Q: An arginine lies among hydrophobic side chains on the strands of this target, a DUF1934 domain-containing protein from Bacilli.

The target sequence is MSSVQRNIKVKLQTTIDDQGSKEHNEIKSTGKFYRKGKMDVLIFDEIMEKEMKVKNFITIQEGSVNIKRTGLVSMNQKFDINRRTENVYKHPHGAIHMETFTKKIAYKLKDEACGQLILSYTVKLNGQPDERKHELILSFNEEDSQ

The starting 68-residue minibinder is SKEEYRRIVEEFERSNGKSSKKSLIALLKRLREEFPGIFTEKDVFFFLPAIMNLSNREVVEILKQYAQ

Computed backbone of the complex, before any changes:
């Protein structure tokens, strides 16, 4: 059912366009890649500082992507092509209601564990009418076993 | 105090809103260290999974809620 887990190098690039103000971030890490049925899975850590780590669990299937980011709590965001999806992220002083509209999912696997995912989507927070434009580019390449 | 907390958050806001993720993390650590009765260590860790999906403006608005 599942393929052998392969070691990968990951580059995650994100851009947020908030009313013309663009914010860009880039993370490089290592992780694991495997296939489970018709689903591709990536697991890697975002390390912001020593002891400040967020685990990413990303699943990719036809027309659909799921990104789960886990720290003390988990944030799970689903991307269904040309559909609106919702998630709620709870924090000590309230909740953030996110409505995501996925405009583009482009995924190409170039080799057994080398590929690229591009997500283009908008986000509305807490029912407000203004949208943030997001682009996420995830690039990964198989790492030599030594 | 809550007033000092607000001043620091507003100062970050006025720094043009183009602050990097590194600058934002530094702000969170500072708030935890200087205002532990308002912004705790747990608050820093609750923010981490969401911080990549929020604009600087949105983060600032949430941080302001801590002093209300």
């Amino acid at each position: 059912m599942s393929s052998v887990q392969r070691n990968i190098k990951v580059k995650l690039q994100t851009t947020i366009d908030d009313q013309g103000s663009k914010e860009h971030n880039e993370i490089k890490s290592t992780g694991k890649f495997y296939r489970k049925g018709k689903m591709d899975v990536l697991i890697f850590d975002e390390i912001m500082e020593k002891e400040m780590k967020v685990k990413n669990f990303i699943t990719i299937q036809e027309g659909s992507v799921n990104i789960k980011r886990t720290g003390l709590v988990s944030m799970n965001q689903k991307f269904d092509i040309n559909r609106r999806t919702e998630n709620v992220y709870k924090h000590p002083h309230g909740a953030i209601h996110m409505e995501t509209f996925t405009k583009k999912i482009a995924y190409k696997l170039k080799d057994e564990a080398c590929g690229q995912l591009i997500l283009s989507y908008t986000v509305k927070l807490n029912g407000q009418p203004d949208e943030r434009k997001h682009e996420l580019i995830l690039s990964f390449n198989e790492e030599d076993s030594q | 105090s809550k007033e000092e907390y607000r001043r620091i958050v507003e100062e970050f806001e006025r720094s043009n809103g183009k602050s990097s993720k590194k600058s934002l993390i530094a702000l969170l650590k500072r708030l935890r260290e200087e205002f532990p009765g308002i912004f705790t260590e747990k608050d820093v860790f609750f923010f981490l999974p969401a911080i990549m999906n929020l604009s600087n403006r949105e983060v600032v608005e949430i941080l302001k809620q801590y002093a209300q």

How do they meet?

A: The binder's third helix lies against that arginine, Arg69, and the target's Leu72, Val73 and Tyr89, with its second and fourth helices adding contacts. Every structure and binding effect here is a model's prediction, untested by experiment. Each variant is built on and compared with the reference, the best design so far.

Q: What about changing the binder's isoleucine 38 to tryptophan, lysine 42 to methionine and phenylalanine 47 to histidine?

A: The originals only graze the target's His93, Leu72 and Tyr89, respectively. Predicted binding is weaker. No reliable pose emerges, so contacts cannot explain why.

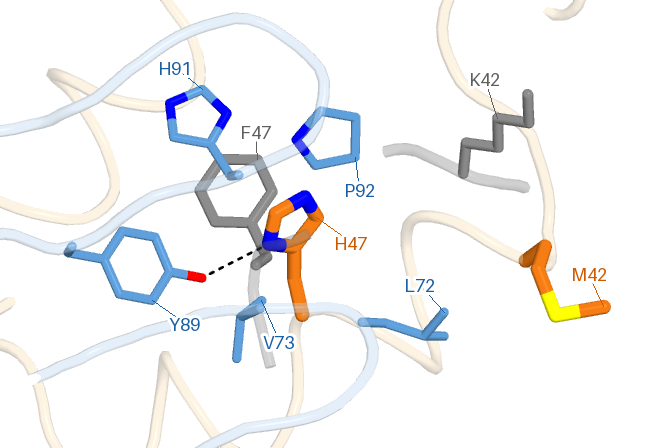
Phenylalanine 47 to histidine and lysine 42 to methionine, old side chains gray and new orange, with target Leu72 and Tyr89 in blue. Here and below, any dashes link polar atoms that lie close in one sampled model; the text counts only contacts that most of the models share.

Q: Isoleucine 38 to valine, phenylalanine 46 to leucine and tyrosine 66 to alanine?

A: Binder Ile38 brushes target His93, Tyr66 rests on it, and Phe46 meets target Val73, Pro92 and Tyr89. Predicted affinity falls. The binder shifts, and Ala66 still reaches His93, but Val38 and Leu46 have no lasting partner. The Phe46 ring may be an anchor.

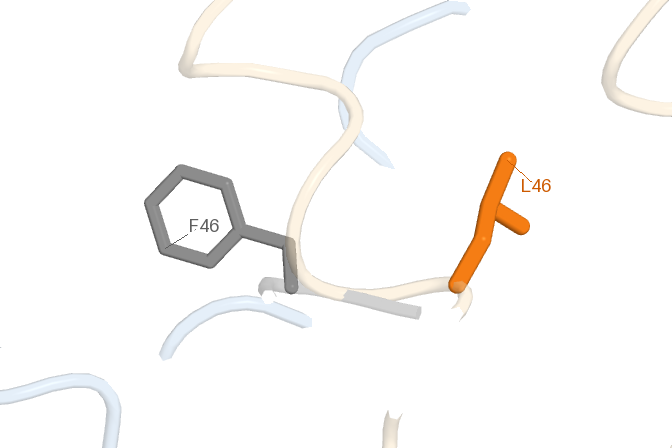
Phenylalanine 46 to leucine, with the old binder overlaid on the new pose.

Q: Phenylalanine 47 to tryptophan, arginine 57 to glutamate and glutamate 58 to glutamine?

A: Phe47 skims target Tyr89, while Arg57 forms salt bridges with target Asp18 and Asp130, and Glu58 with Arg132. The predicted effect is negative. Trp47 reaches target Ile96, but those bridges vanish, and Glu57 probably repels Asp18.

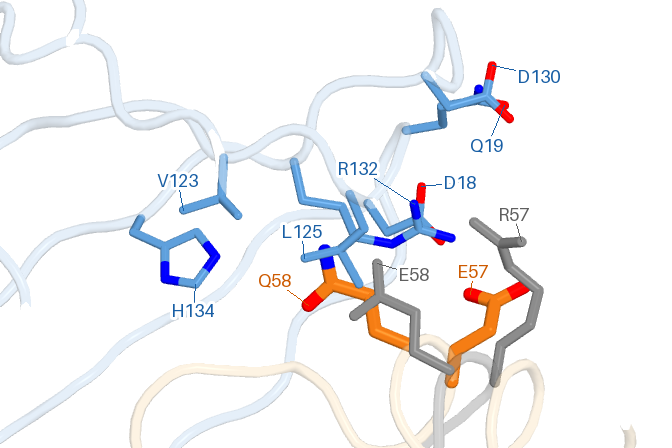
Arginine 57 to glutamate and glutamate 58 to glutamine, with target Asp18, Asp130 and Arg132.

Q: Phenylalanine 45 to tyrosine, leucine 48 to lysine and glutamate 58 to threonine?

A: Phe45 touches target Leu72, Leu48 target Met48 and Met52, and Glu58 target Leu125 and Arg132. The variant comes out behind in the prediction. Tyr45 meets target Glu49 and Met52, Thr58 hydrogen-bonds to Arg132, and Lys48 takes over binder Lys29's salt bridge to Glu49. Losing leucine's hydrophobic contact with the methionines may be the cost.

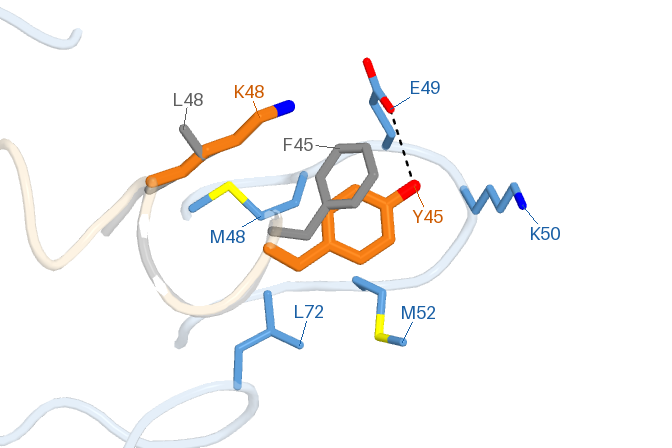
Phenylalanine 45 to tyrosine and leucine 48 to lysine, overlaid on the new pose, with target Met48, Glu49 and Met52.

Q: Lysine 29 to alanine, arginine 32 to lysine and lysine 42 to glutamate?

A: Lys29 pairs with target Glu49, while Arg32 and Lys42 graze target Met52 and Leu72. Predicted binding is about the same, and the reference stays. Glu42 settles against Leu72 and the salt bridge disappears, suggesting that it is dispensable.

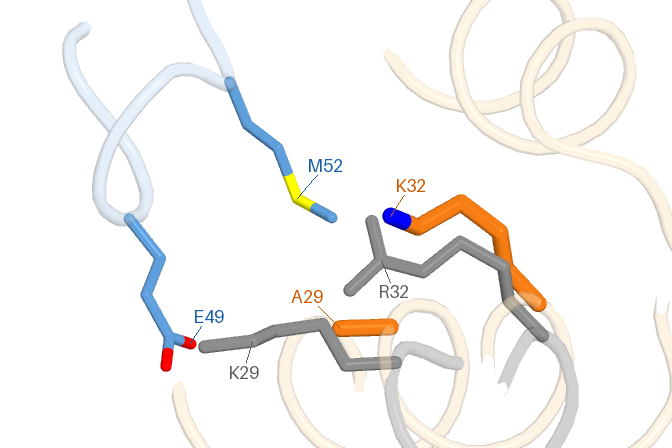
Lysine 29 to alanine and arginine 32 to lysine, with target Glu49 and Met52.

Q: Aspartate 43 to tyrosine, phenylalanine 46 to valine and phenylalanine 47 to tyrosine?

A: Asp43 and Phe47 make glancing contacts, whereas Phe46 presses on target Val73 and Pro92. These replacements are predicted to diminish binding. Tyr43 reaches Pro92 and Tyr47 stays marginal, but Val46 hardly meets Val73 and is probably too short to substitute for the ring.

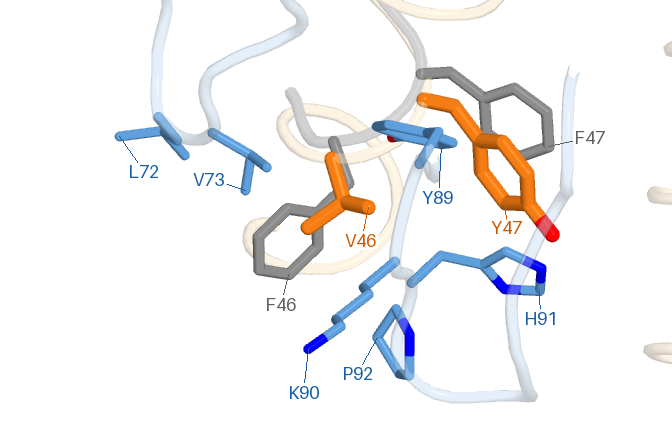
Phenylalanine 46 to valine and phenylalanine 47 to tyrosine, with target Val73, Tyr89 and Pro92.

Q: Phenylalanine 46 to tryptophan and serine 55 to aspartate?

A: Phe46 has those same partners, and Ser55 hydrogen-bonds to target Asp18. Predicted affinity falls sharply. Without a trustworthy pose, any reason is conjecture: tryptophan may be too bulky, and aspartate may repel Asp18.

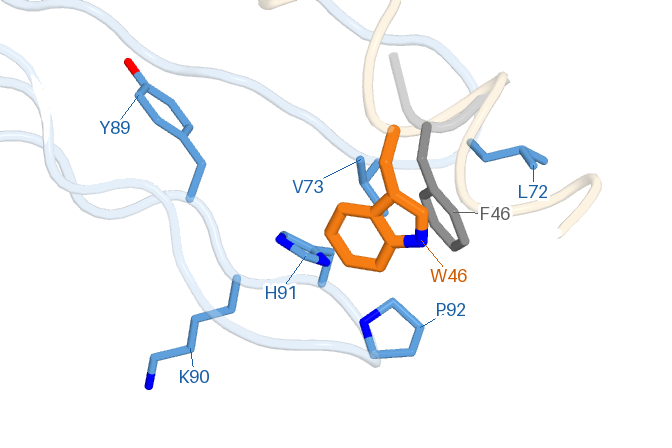
Phenylalanine 46 to tryptophan, with target Val73, Tyr89 and Pro92.

Q: Phenylalanine 45 to tyrosine and phenylalanine 47 to methionine?

A: Phe45 leans on target Leu72, and Phe47 brushes target Tyr89. The predicted effect is neutral, so neither is kept. Tyr45 adds a hydrogen bond to the backbone of target Glu51, and Met47 remains peripheral. Packing lost elsewhere, on target Arg69 and Ile96, may offset the gain.

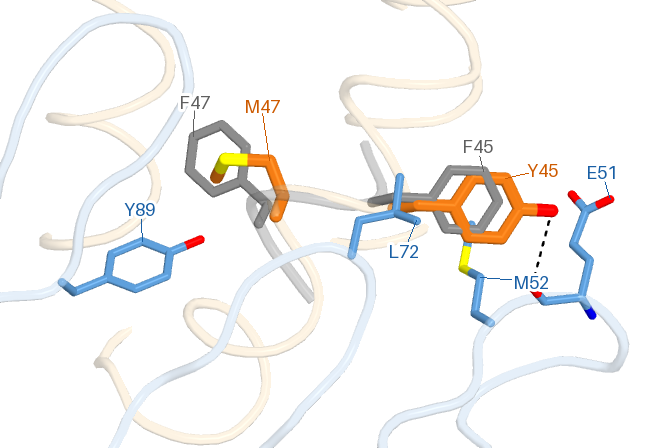
Phenylalanine 45 to tyrosine and phenylalanine 47 to methionine, with target Glu51, Leu72 and Tyr89.

Q: Arginine 32 to methionine, valine 44 to glutamate and phenylalanine 47 to tyrosine?

A: The first two lightly touch target Met52, and the third target Tyr89. Predicted binding is weaker. None of the new residues holds a contact, and the binder moves, shedding second-helix contacts. A charge at position 44 might disturb the binder's own packing.

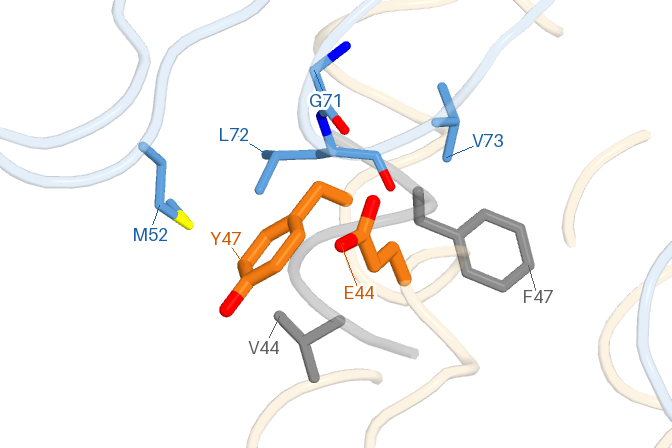
Valine 44 to glutamate and phenylalanine 47 to tyrosine, overlaid on the new pose, with target Met52 and Leu72.

Q: Proline 49 to alanine and methionine 52 to glutamine?

A: In the binder's third helix, Pro49 rests on target Arg69 and Met52 on target Asn25. This variant comes out ahead in the prediction and becomes the reference. The Ala49 backbone hydrogen-bonds to Arg69, while Gln52 bonds to target Thr14 and lies against Ile27 and Arg69. Removing proline may relax the helix, and an amide seems to suit this partly polar patch, though neither effect is isolated.

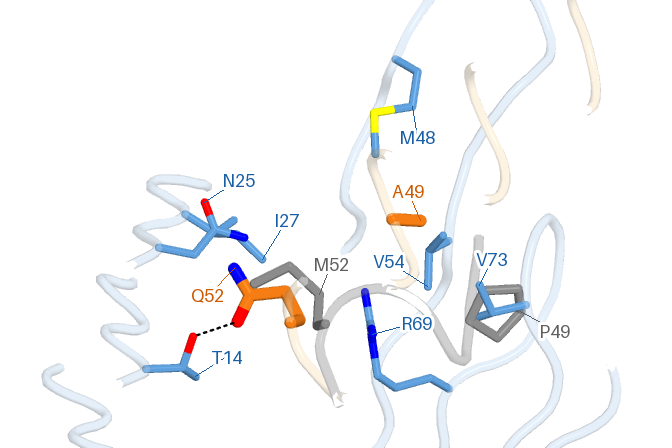
Proline 49 to alanine and methionine 52 to glutamine, with target Thr14, Ile27 and Arg69.

Q: Phenylalanine 46 to tyrosine, leucine 54 to tyrosine and glutamine 65 to leucine?

A: Phe46 now sits among target Val73, Tyr89, His91 and Pro92. Leu54, in a loop, touches target Tyr89 and Ile96, and Gln65 target His93. The predicted effect is strongly negative. In a shifted pose, Tyr46 loses Pro92, Tyr54 trades Ile96 for target Met98, and Leu65 moves to Ile96. The tyrosines may fit these largely hydrophobic spots poorly.

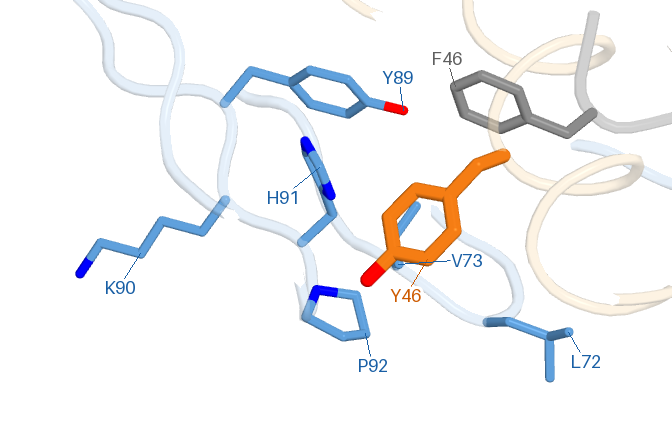
Phenylalanine 46 to tyrosine, with target Val73, Tyr89, His91 and Pro92.

Q: Lysine 21 to arginine, phenylalanine 45 to tyrosine and glutamine 52 to arginine?

A: Lys21 and Gln52 hydrogen-bond to target Asn25 and Thr14, and Phe45 covers target Met48, Glu49, Met52 and Leu72. Predicted binding is far weaker. Arg21 and Arg52 gain salt bridges to target Glu23 and Glu46, while Tyr45 loses Met48. A long cation near target Arg69 may cost more than the bridges return.

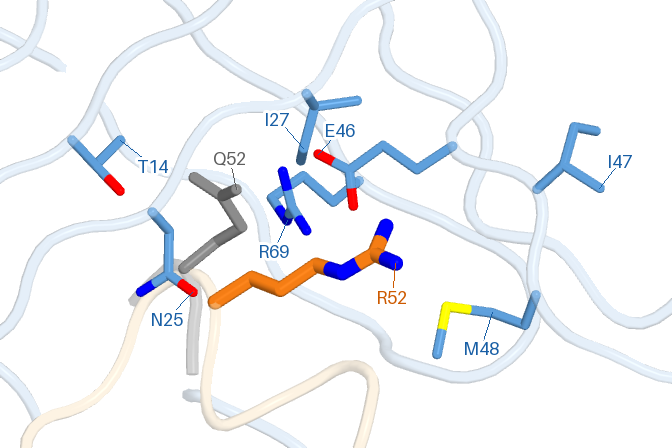
Glutamine 52 to arginine, with target Thr14, Glu46 and Arg69.

Q: Isoleucine 51 to glutamine and glutamine 65 to leucine?

A: The originals lie against target Asn25 and His93, respectively. Predicted affinity falls steeply. There is no dependable pose to explain the drop.

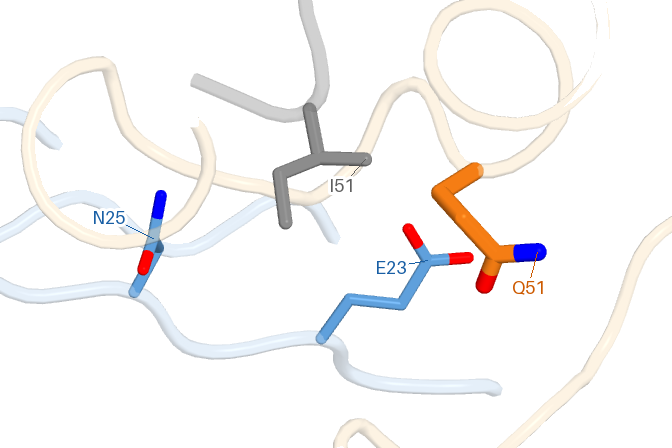
Isoleucine 51 to glutamine, overlaid on the earlier pose, with target Glu23 and Asn25.

Q: Phenylalanine 45 to tryptophan and serine 55 to asparagine?

A: Phe45 occupies the patch around target Met48 and Leu72, and Ser55 bonds to target Asp18. The pair is predicted to diminish binding. Asn55 keeps that bond, but Trp45 slides toward target Val54 and Gly71, and binder Phe46 leaves target Val73 and Pro92. The larger ring plausibly displaces the helix.

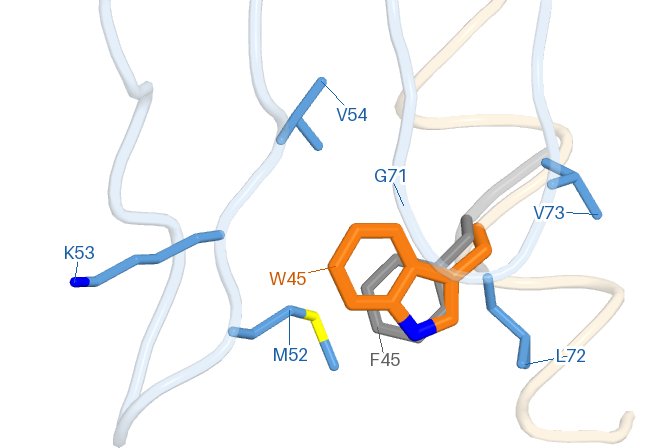
Phenylalanine 45 to tryptophan, overlaid on the new pose, with target Val54, Gly71 and Leu72.

Q: Phenylalanine 45 to tyrosine, glutamine 52 to arginine and leucine 54 to phenylalanine?

A: Phe45 covers that same patch, Gln52 bonds to target Thr14, and Leu54 meets target Tyr89 and Ile96. The variant comes out far behind in the prediction. Phe54 gains neighbors, but Tyr45 loses target Met48, and Arg52 puts its charge beside target Arg69. Arginine is again the likely culprit.

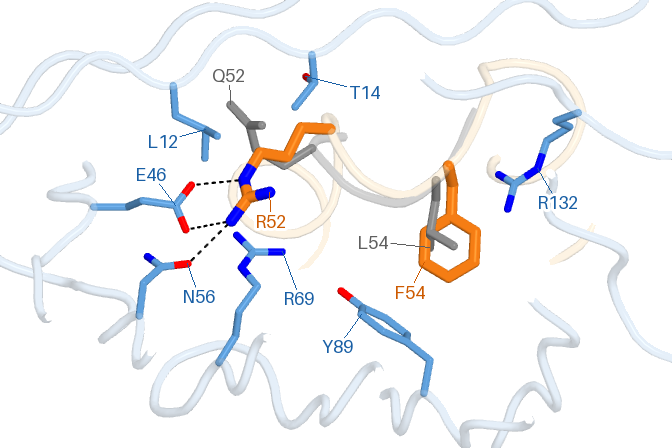
Glutamine 52 to arginine and leucine 54 to phenylalanine, with target Glu46, Arg69 and Tyr89.

Q: Lysine 42 to arginine, phenylalanine 45 to tyrosine and glutamine 65 to leucine?

A: Lys42 grazes target Met52, Phe45 holds its patch, and Gln65 touches target His93. Predicted affinity rises, making this the reference. Arg42 lies against target Leu72, while Tyr45 and Leu65 keep their predecessors' partners. Snugger packing may be responsible, but no single replacement can take the credit.

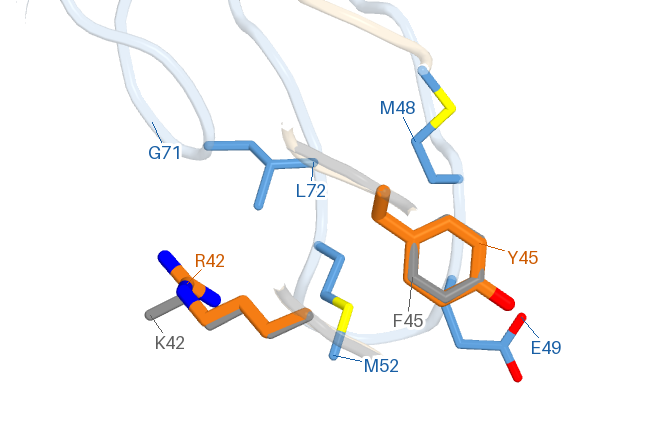
Lysine 42 to arginine and phenylalanine 45 to tyrosine, with target Met48, Met52 and Leu72.

Q: Isoleucine 51 to glutamine, glutamate 58 to threonine and valine 60 to isoleucine?

A: Ile51 contacts target Asn25, Glu58 pairs with target Arg132 but sits near Asp18, and Val60 has no regular target partner. The combination is predicted to boost binding and is kept. Gln51 retains a backbone hydrogen bond to Asn25, and Ile60 stays off the interface. Thr58 touches target Leu125 and hydrogen-bonds to Arg132, perhaps relieving repulsion from Asp18, although it also appears in an earlier losing variant.

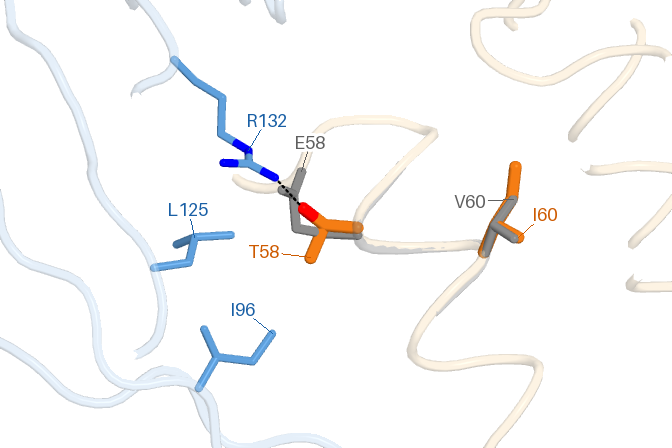
Glutamate 58 to threonine and valine 60 to isoleucine, with target Leu125 and Arg132.

Q: Which design is best overall?

A: This latest reference, with a confidently modelled interface and far stronger predicted binding than the start: SKEEYRRIVEEFERSNGKSSKKSLIALLKRLREEFPGIFTERDVYFFLAAQQNLSNRTVIEILKLYAQ

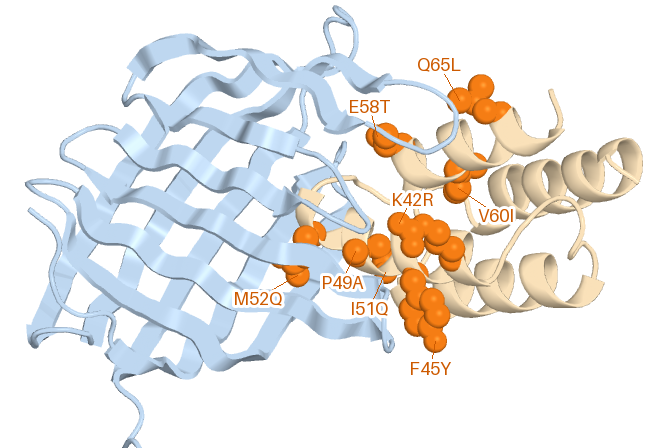
The final complex, target pale blue and binder pale orange, with changed side chains as orange spheres.

Q: What does this target want from a binder?

A: The predictions favor alanine at binder position 49 and a neutral amide at 52, both beside target Arg69. For packing, they favor phenylalanine at 46, phenylalanine or tyrosine at 45, and leucine at 54. Binder Ser55, Arg57 and Thr58 complement the target's charged Asp18, Asp130 and Arg132. These preferences are inferred from grouped replacements, and context matters: binder Gln51 and Leu65 fare badly as a pair, yet both belong to the best design.

On the binder, the predictions argue against replacing Phe46, putting tryptophan at 45 or aromatic rings at 54, and placing arginine at 52 or acids at 55 and 57, where the target presents the same charge.